# Reading the interface of a helical minibinder on a DUF1653 protein

The binder covered a largely hydrophobic surface formed by strands, neighbouring loops and a helix of the target, a DUF1653 domain-containing protein from Candidatus Saccharibacteria. The binder itself was a 63-residue minibinder that reached this surface with two helices.

Target sequence: MEEKEFVHNPRYKTRGIYHHFEGESYLLIDTAINNDTGEREVVYLALYDDLQLHVRSYEKFFEELDPVKYPDAKQKYRFELLDVSDFDYNVFKKQPSHKYQYVGLLFND

Starting binder: MTKYERLKKAQKKAAKGLKMAIANHKEFKKRGDELAEYALLLIEKYIDDLIFLTMEIQEEKAQ

Structure prediction before any mutation:
């Protein structure tokens, strides 16, 4: 009974940016265990409108779309990870981000 | 402006910056432009800002 092992999930990326099939994007912040249900949930931030923080079951977040329910969807999964990097984001998090504070002149001014 | 309002304004600005940095990264990468690396650094910065500001806003709401 080794049901405690988590399925390896190649689509999980800490602080990854995900595109929801209805068109909007989200930042995955972390996961947590719901103590009332015992199930893992994803904590994620909407990158639009009022930037609300949401939770959803881990299974539902990473599920494939039912093509009968969503015949016009243009992606296979409810949330698709955006490939935004030639670099590993985890490597960047080891470096102080303030060392690049002057780079903002290229994009913010 | 209240502290809450300043935090929300900064959060929205960071979200816009993130979207722009992602778009710029795609364009610079497509062109082979060295600025693609700087766009990735800005993506990291805005992600850090968003997480920090989201937590600060939650704390401010609890006041």
């Amino acid at each position: 009974m080794e049901e405690k092992e988590f399925v390896h999930n190649p689509r999980y990326k800490t602080r990854g940016i995900y595109h929801h099939f209805e068109g909007e994007s989200y930042l995955l912040i972390d996961t947590a265990i719901n103590n009332d249900t015992g199930e893992r949930e994803v904590v994620y931030l909407a990158l639009y409108d009022d930037l609300q923080l949401h939770v959803r079951s881990y299974e539902k977040f990473f599920e494939e779309l039912d093509p009968v329910k969503y015949p016009d969807a243009k992606q296979k999964y409810r949330f698709e990870l955006l490939d935004v990097s030639d670099f590993d984001y985890n490597v960047f998090k080891k470096q102080p981000s303030h060392k690049y504070q002057y780079v903002g002149l290229l994009f913010n001014d | 402006m209240t502290k809450y309002e300043r935090l929300k304004k900064a959060q929205k600005k960071a979200a816009k910056g993130l979207k722009m940095a992602i778009a710029n990264h795609k364009e610079f990468k497509k062109r082979g432009d060295e600025l693609a690396e700087y766009a990735l650094l800005l993506i990291e910065k805005y992600i850090d800002d968003l997480i920090f500001l989201t937590m600060e806003i939650q704390e401010e709401k609890a006041q």

Every structure here, and every gain, loss or tie, was a computational estimate rather than a measurement. Each candidate was built on and compared with the baseline, meaning the best design up to that point.

## 1. K3T/H25Y/E44S

Relative to the starting design, K3T/H25Y/E44S made a better predicted binder. Binder position 3 had no lasting contact as either lysine or threonine. On the first helix, Tyr25 rested against the target's Val84 as histidine had, and on the second, Ser44 kept the glutamate's contact with target Phe92. The binder moved, and its Ile47 lost contact with target Arg15.

Tyrosine may have offered valine a broader surface, and serine removed a charge beside an aromatic ring, but no replacement was tested alone. All three entered the baseline.

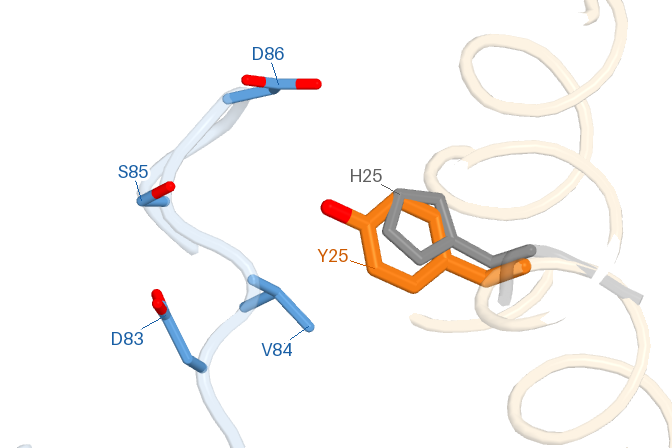
H25Y beside target Asp83, Val84, Ser85 and Asp86, with the old side chain gray, the new one orange and target residues blue. Dashes in these pictures mark polar contacts in a single prediction; only those that persist from model to model count as bonds in the text.

## 2. Q11H

Predicted affinity after Q11H turned out far lower. Gln11, on the binder's first helix, had lain against Leu51 in a target loop. With histidine there, the model could not place the binder reliably. A rigid ring may have fitted less well than a flexible glutamine, though there were no dependable new contacts to confirm this.

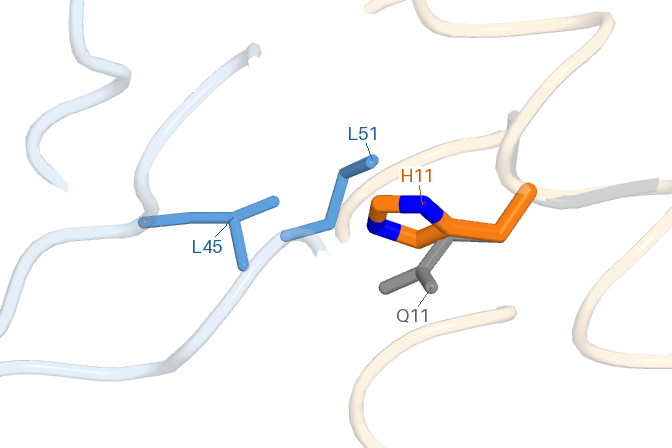
Q11H with target Leu45 and Leu51.

## 3. A15N

From what the model said, A15N likely enhanced binding. Ala15, a turn further along the first helix, had touched only target Leu51. Asparagine kept that contact, reached target Leu47 and hydrogen-bonded to its backbone. As the binder resettled, its Lys19 also bonded to that backbone and its Ile47 regained target Arg15, while its Leu50 lost target Leu45.

Loops often leave backbone groups available for hydrogen bonding, and a short amide could plausibly use one where a methyl group could not. A15N was carried forward.

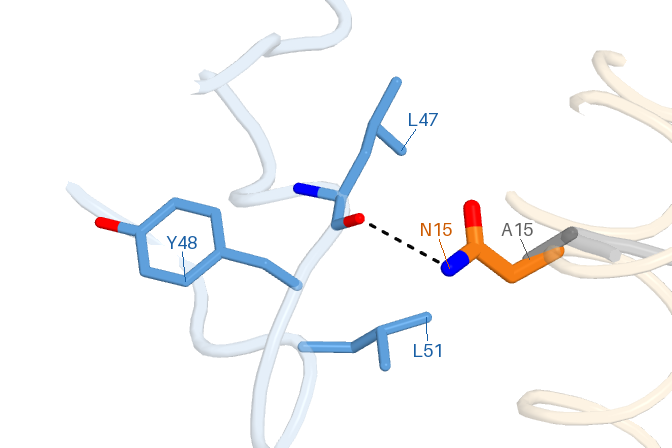
A15N with target Leu47, Tyr48 and Leu51.

## 4. K12R/K26I/L40F

K12R/K26I/L40F gave a poorer predicted binder than the baseline. On the first helix, Lys12 had formed a salt bridge with target Asp50, whereas arginine only grazed target Leu51. Binder position 26 lost its faint contact with target Leu82. On the second helix, Leu40 had met target Val84 and Phe87, while phenylalanine left Val84 and lay among Phe87, Tyr89 and Phe92.

The binder shifted, bringing its Leu18 against target Leu47 and its Leu41 against target Tyr100. These new contacts did not translate into a gain. The lost salt bridge and the bulkier residue at 40 were both plausible causes.

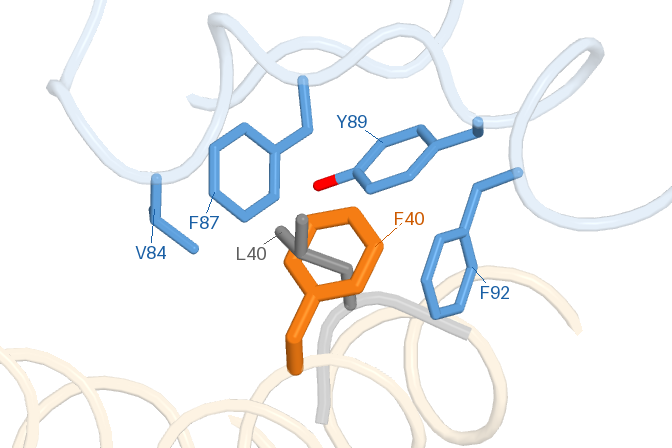
L40F with target Val84, Phe87, Tyr89 and Phe92.

## 5. L41M

Computed affinity following L41M was essentially unchanged. Methionine on the second helix leaned on target Phe92 just as leucine had, so one hydrophobic chain apparently stood in for another. A new contact between binder Tyr38 and target Tyr100 brought no clear benefit, and the baseline kept leucine.

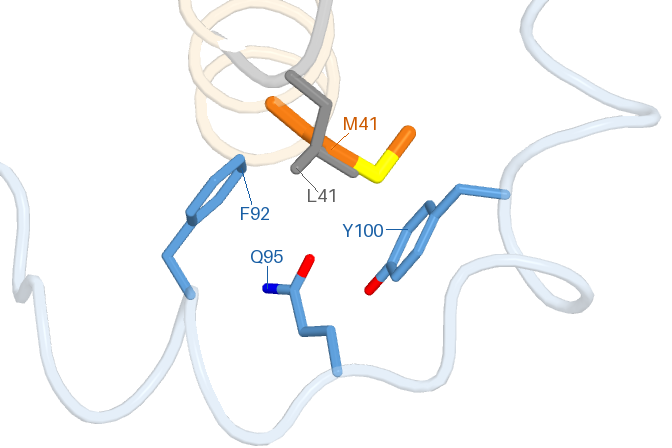
L41M with target Phe92, Gln95 and Tyr100.

## 6. L42A/I47P/L50G

According to the model, L42A/I47P/L50G likely diminished binding severely, leaving no trustworthy docked arrangement. All three sites were on the binder's second helix. Leu42 had contacted target Phe107, Ile47 had covered target Arg15, Ile17 and Leu27, and Leu50 had brushed target Leu27, Leu45, Leu47 and Leu51.

Proline interrupts helical hydrogen bonding and glycine makes a helix more flexible. The combination probably both stripped hydrophobic surface and weakened the helix, although the individual contributions could not be separated.

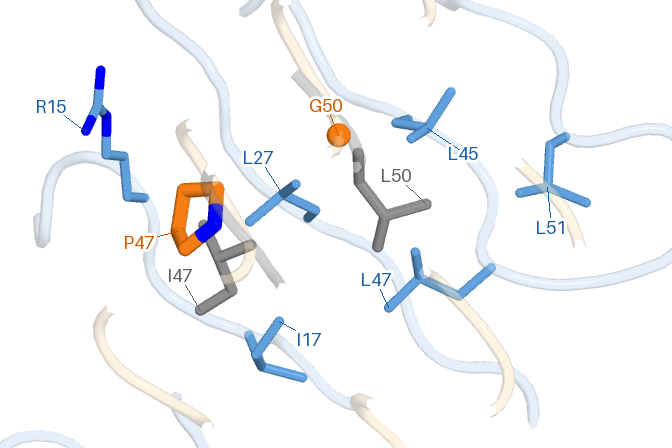
I47P and L50G with target Arg15, Ile17, Leu27, Leu45, Leu47 and Leu51.

## 7. K12P/L18H/E37K

Against the baseline, K12P/L18H/E37K made a much poorer predicted binder, whose position on the target was uncertain. The binder's Lys12 had paired with target Asp50, its Leu18 had lightly touched target Ile17 and Leu47, and its Glu37 had lain against target Phe87. Proline removed the salt-bridging group and may have distorted the first helix. A more polar residue at 18 or the charge reversal at 37 could also have contributed.

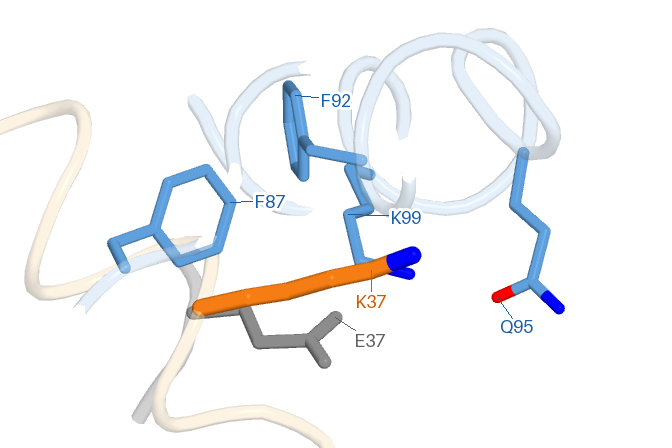
E37K with target Phe87, Phe92, Gln95 and Lys99.

## 8. D48Q

Modelled affinity after D48Q came out far lower. Asp48, on the binder's second helix, had formed a salt bridge with Arg15 on a target strand. Glutamine is longer and uncharged, and with it the model found no convincing complex. Because this was a lone replacement, it strongly suggested that the charge pair helped hold the helix in place.

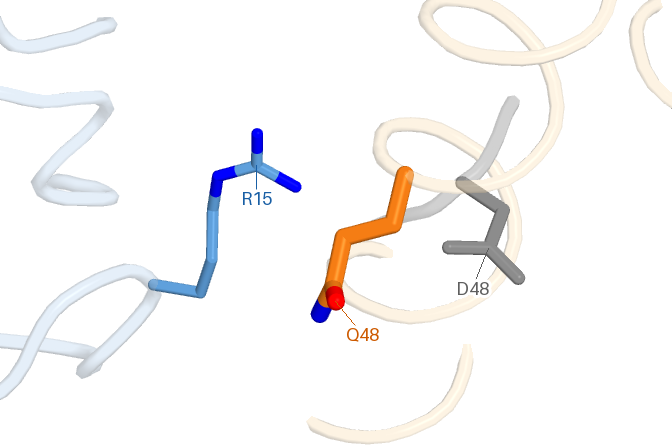
D48Q with target Arg15.

## 9. L42E

The model indicated that L42E likely had little effect on binding. The binder shifted, and its second helix gave up the contact between Leu42 and target Phe107, with glutamate finding no regular partner. That contact appeared dispensable, which made the replacements at 47 and 50 the likelier causes of the loss in candidate 6. The baseline was kept.

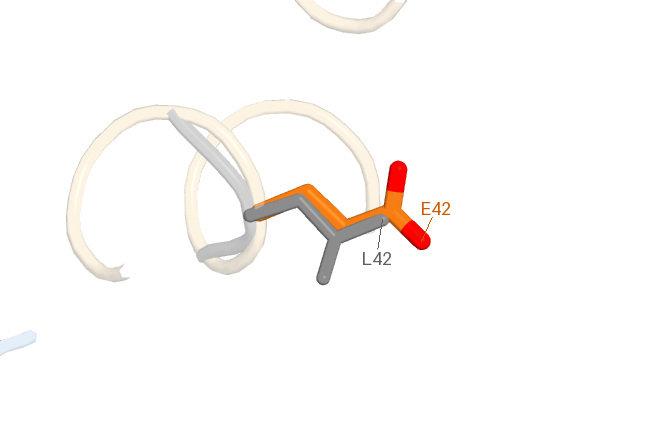
L42E, with no target residue near enough to be drawn.

## 10. L35K

L35K produced a binder predicted to be equivalent to the baseline. Neither leucine nor lysine at this site early in the second helix made lasting contact with the target. The docking moved, but the added charge was tolerated, presumably because it lay outside the interface. It was not adopted.

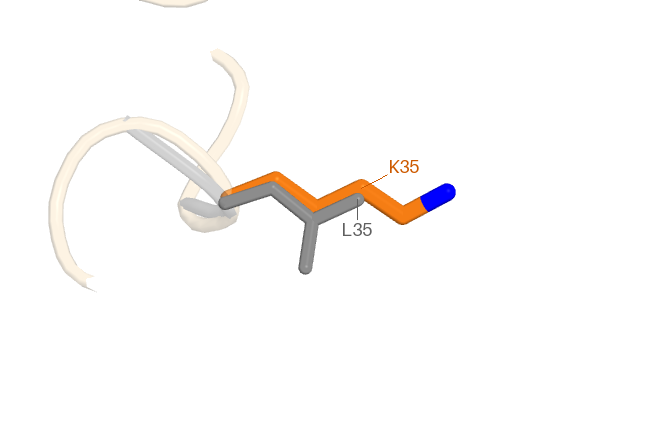
L35K, with no target residue within drawing range.

## 11. L41R

Predicted affinity following L41R stayed about the same. Binder Leu41 had rested on target Phe92, whereas arginine only skimmed target Gln95. The binder adjusted so that its Ser44 met Phe92, which may have compensated. Position 41 did not seem to require a hydrophobic residue, but the tie left leucine in place.

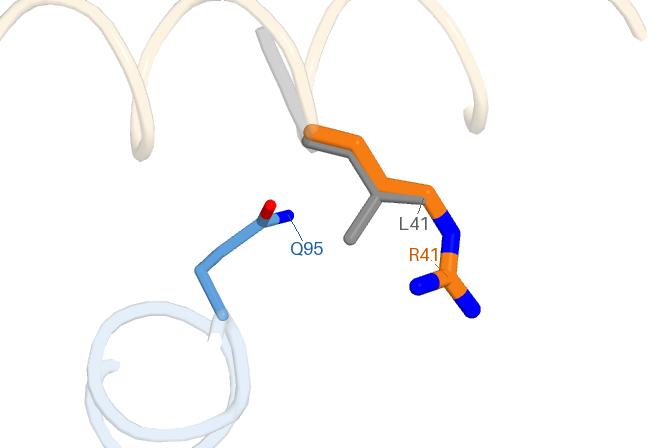
L41R with target Gln95.

## 12. E34Q

Going by the model, E34Q likely left binding unaffected. Position 34, near the start of the binder's second helix, had no persistent target partner before or after, although the binder moved. Unlike the acid at 48, this one had no salt bridge with the target to lose. The baseline again stood.

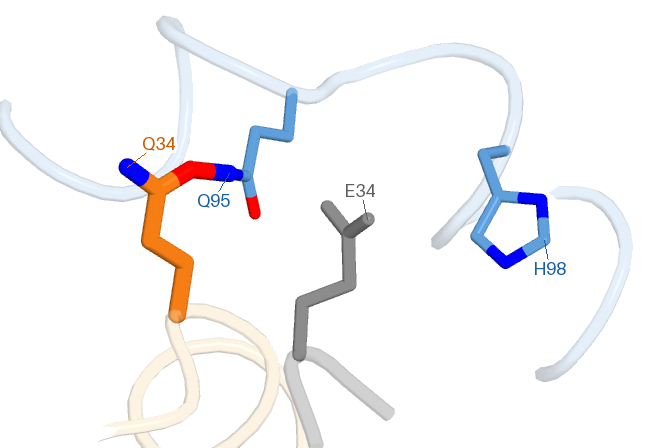
E34Q with target Gln95 and His98.

## 13. E37N

Compared with the baseline, E37N made an equivalent binder in the prediction. Binder Glu37 had lain against target Phe87, and the shorter asparagine made only glancing contact with target Phe87, Asp88, Val91 and Phe92. Negative charge was apparently unnecessary here, though glutamate was retained.

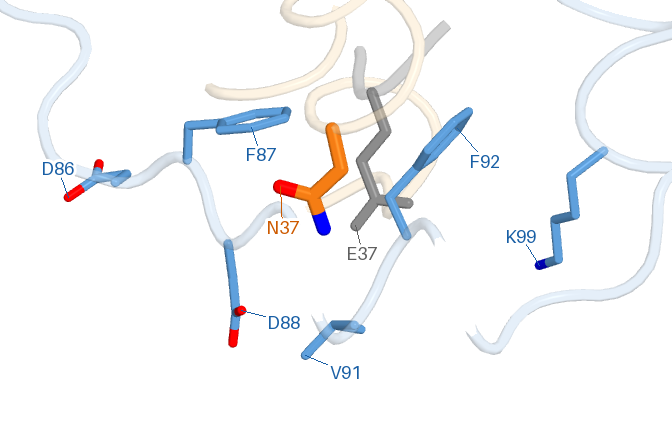
E37N with target Asp86, Phe87, Asp88, Val91, Phe92 and Lys99.

## 14. E37M

Computed affinity after E37M turned out lower. Methionine lost the glutamate's contact with target Phe87 and only grazed target Phe92, while the binder shifted and its Ser44 reached Phe92. Since asparagine had been tolerated and still brushed Phe87, this site may have suited a polar residue that stayed near that ring. Nearby aromatics were not enough to make a hydrophobic replacement useful.

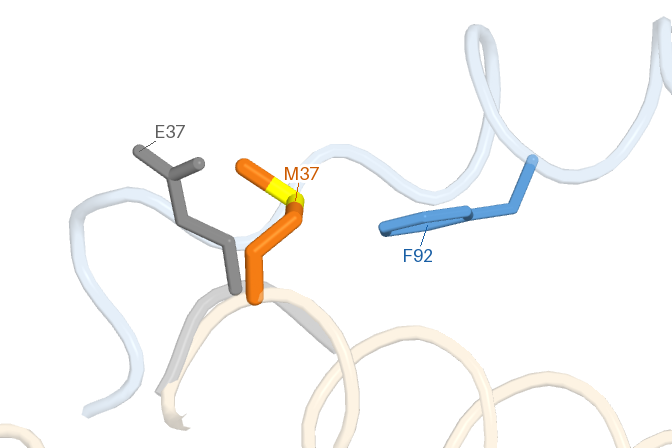
E37M with target Phe92.

## 15. L35M/E37Q/L50F

From the model's output, L35M/E37Q/L50F likely weakened binding greatly, and no reliable placement emerged. Binder Leu35 had lacked a regular partner, Glu37 had contacted target Phe87, and Leu50 had sat lightly against target Leu27, Leu45, Leu47 and Leu51.

Position 35 had accepted lysine and position 37 an amide, so suspicion fell mostly on L50F. A rigid ring may have crowded that leucine cluster, but the replacement was never isolated.

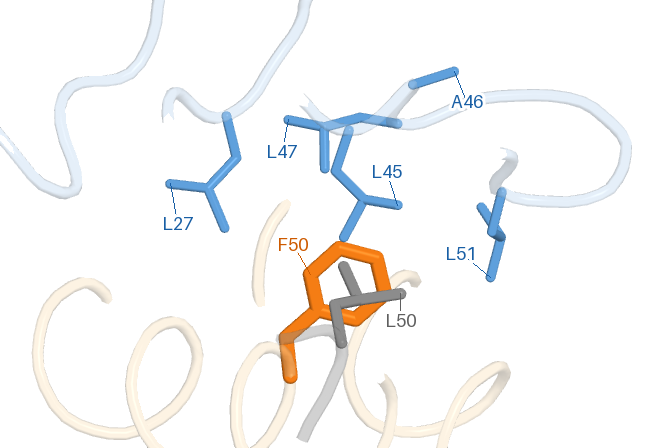
L50F with target Leu27, Leu45, Ala46, Leu47 and Leu51.

## 16. L40G

Relative to the baseline, L40G made a better predicted binder. Leu40 had pressed against target Val84 and Phe87, while glycine only just reached Phe87. The binder repositioned, bringing its Leu18 firmly against target Leu47 and its Leu50 back against target Leu45.

Glycine usually costs helix stability, so the gain plausibly came from removing bulk and letting the helices seat better elsewhere. That reading also fitted the decline in the candidate carrying phenylalanine here. L40G joined the baseline.

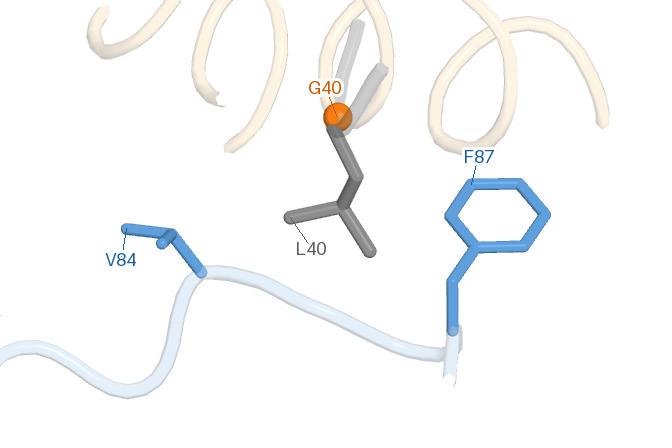
L40G with target Val84 and Phe87.

## 17. L41R

With Gly40 now in place, predicted affinity following L41R was again about unchanged. Binder Leu41 had been contacting target Phe87 and Phe92, whereas arginine merely brushed target Val91 and Phe92. Binder Ile43 picked up Phe87 as binder Glu37 lost it. Neighbouring residues seemed able to share the coverage of this patch, and leucine stayed.

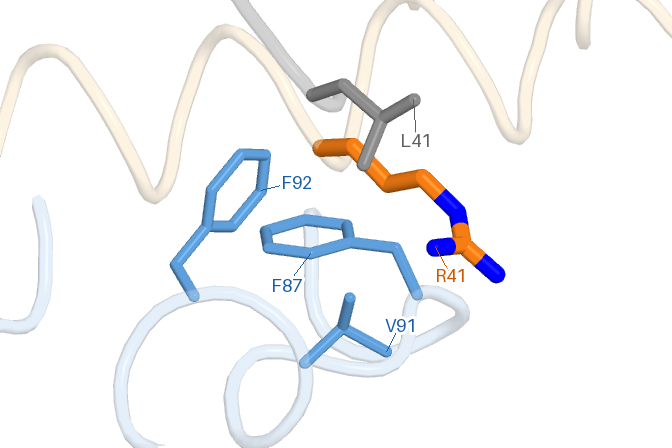
L41R with target Phe87, Val91 and Phe92.

## 18. I22L

By the model's estimate, I22L likely made no real difference to binding. Ile22, on the first helix, had contacted target Leu82, while leucine lightly touched target Ile17 and Val84. Binder Tyr25 also came to rest against target Ser85. The exchange apparently redistributed contacts without improving the fit, and it was not kept.

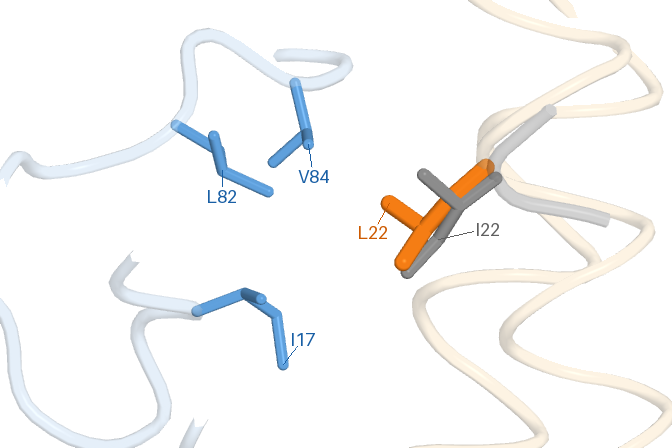
I22L with target Ile17, Leu82 and Val84.

## The best design and what the predictions favored

Candidate 16, carrying K3T/A15N/H25Y/L40G/E44S, was the best overall. It was predicted to bind far better than the starting design, with a confidently modelled interface.

Final binder: MTTYERLKKAQKKANKGLKMAIANYKEFKKRGDELAEYAGLLISKYIDDLIFLTMEIQEEKAQ

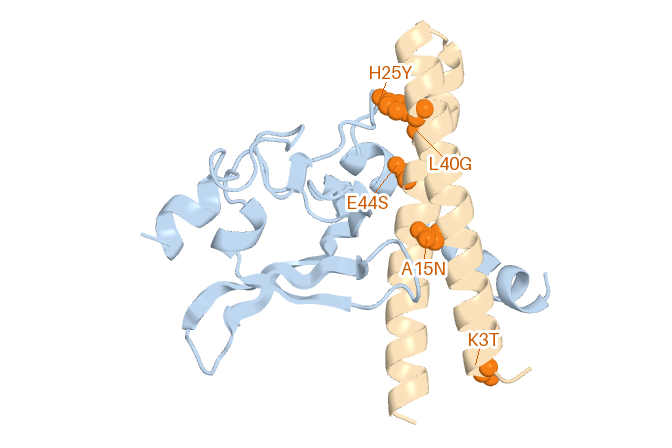
The whole final complex, with the target pale blue, the binder pale orange and side chains that differ from the start as orange spheres.

On the target's strands, the predictions favored an intact second helix with an acid, Asp48, paired with target Arg15. Around it, aliphatic binder residues Ile47, Leu50 and Ile51 covered target Arg15, Ile17, Leu27 and Leu45, while binder Thr54 and Gln58 met target Leu53.

Along the target loop from Leu47 to Leu51, they favored a first helix that combined close fit with polar bonds. Binder Gln11 lay against target Leu51, and binder Leu18 against target Leu47. Binder Asn15 and Lys19 bonded to the Leu47 backbone, while binder Lys8 and Lys12 engaged the backbone and charge of target Asp50, respectively.

From target Leu82 to Phe92, the preferred arrangement had an aliphatic residue at binder position 22, a polar one at 37 and minimal bulk at 40. Binder Tyr25 and Ile43 covered target Val84, with the tyrosine also bonding to the backbone of target Ser85. Binder positions 34, 35, 41 and 42 tolerated the single replacements tried.

The clearest things to avoid in these predictions were glutamine in place of the acid at binder position 48, histidine at 11 and methionine at 37. Prolines within the helices, glycine or phenylalanine at 50, and phenylalanine at 40 were also suspect, though they appeared only in combinations.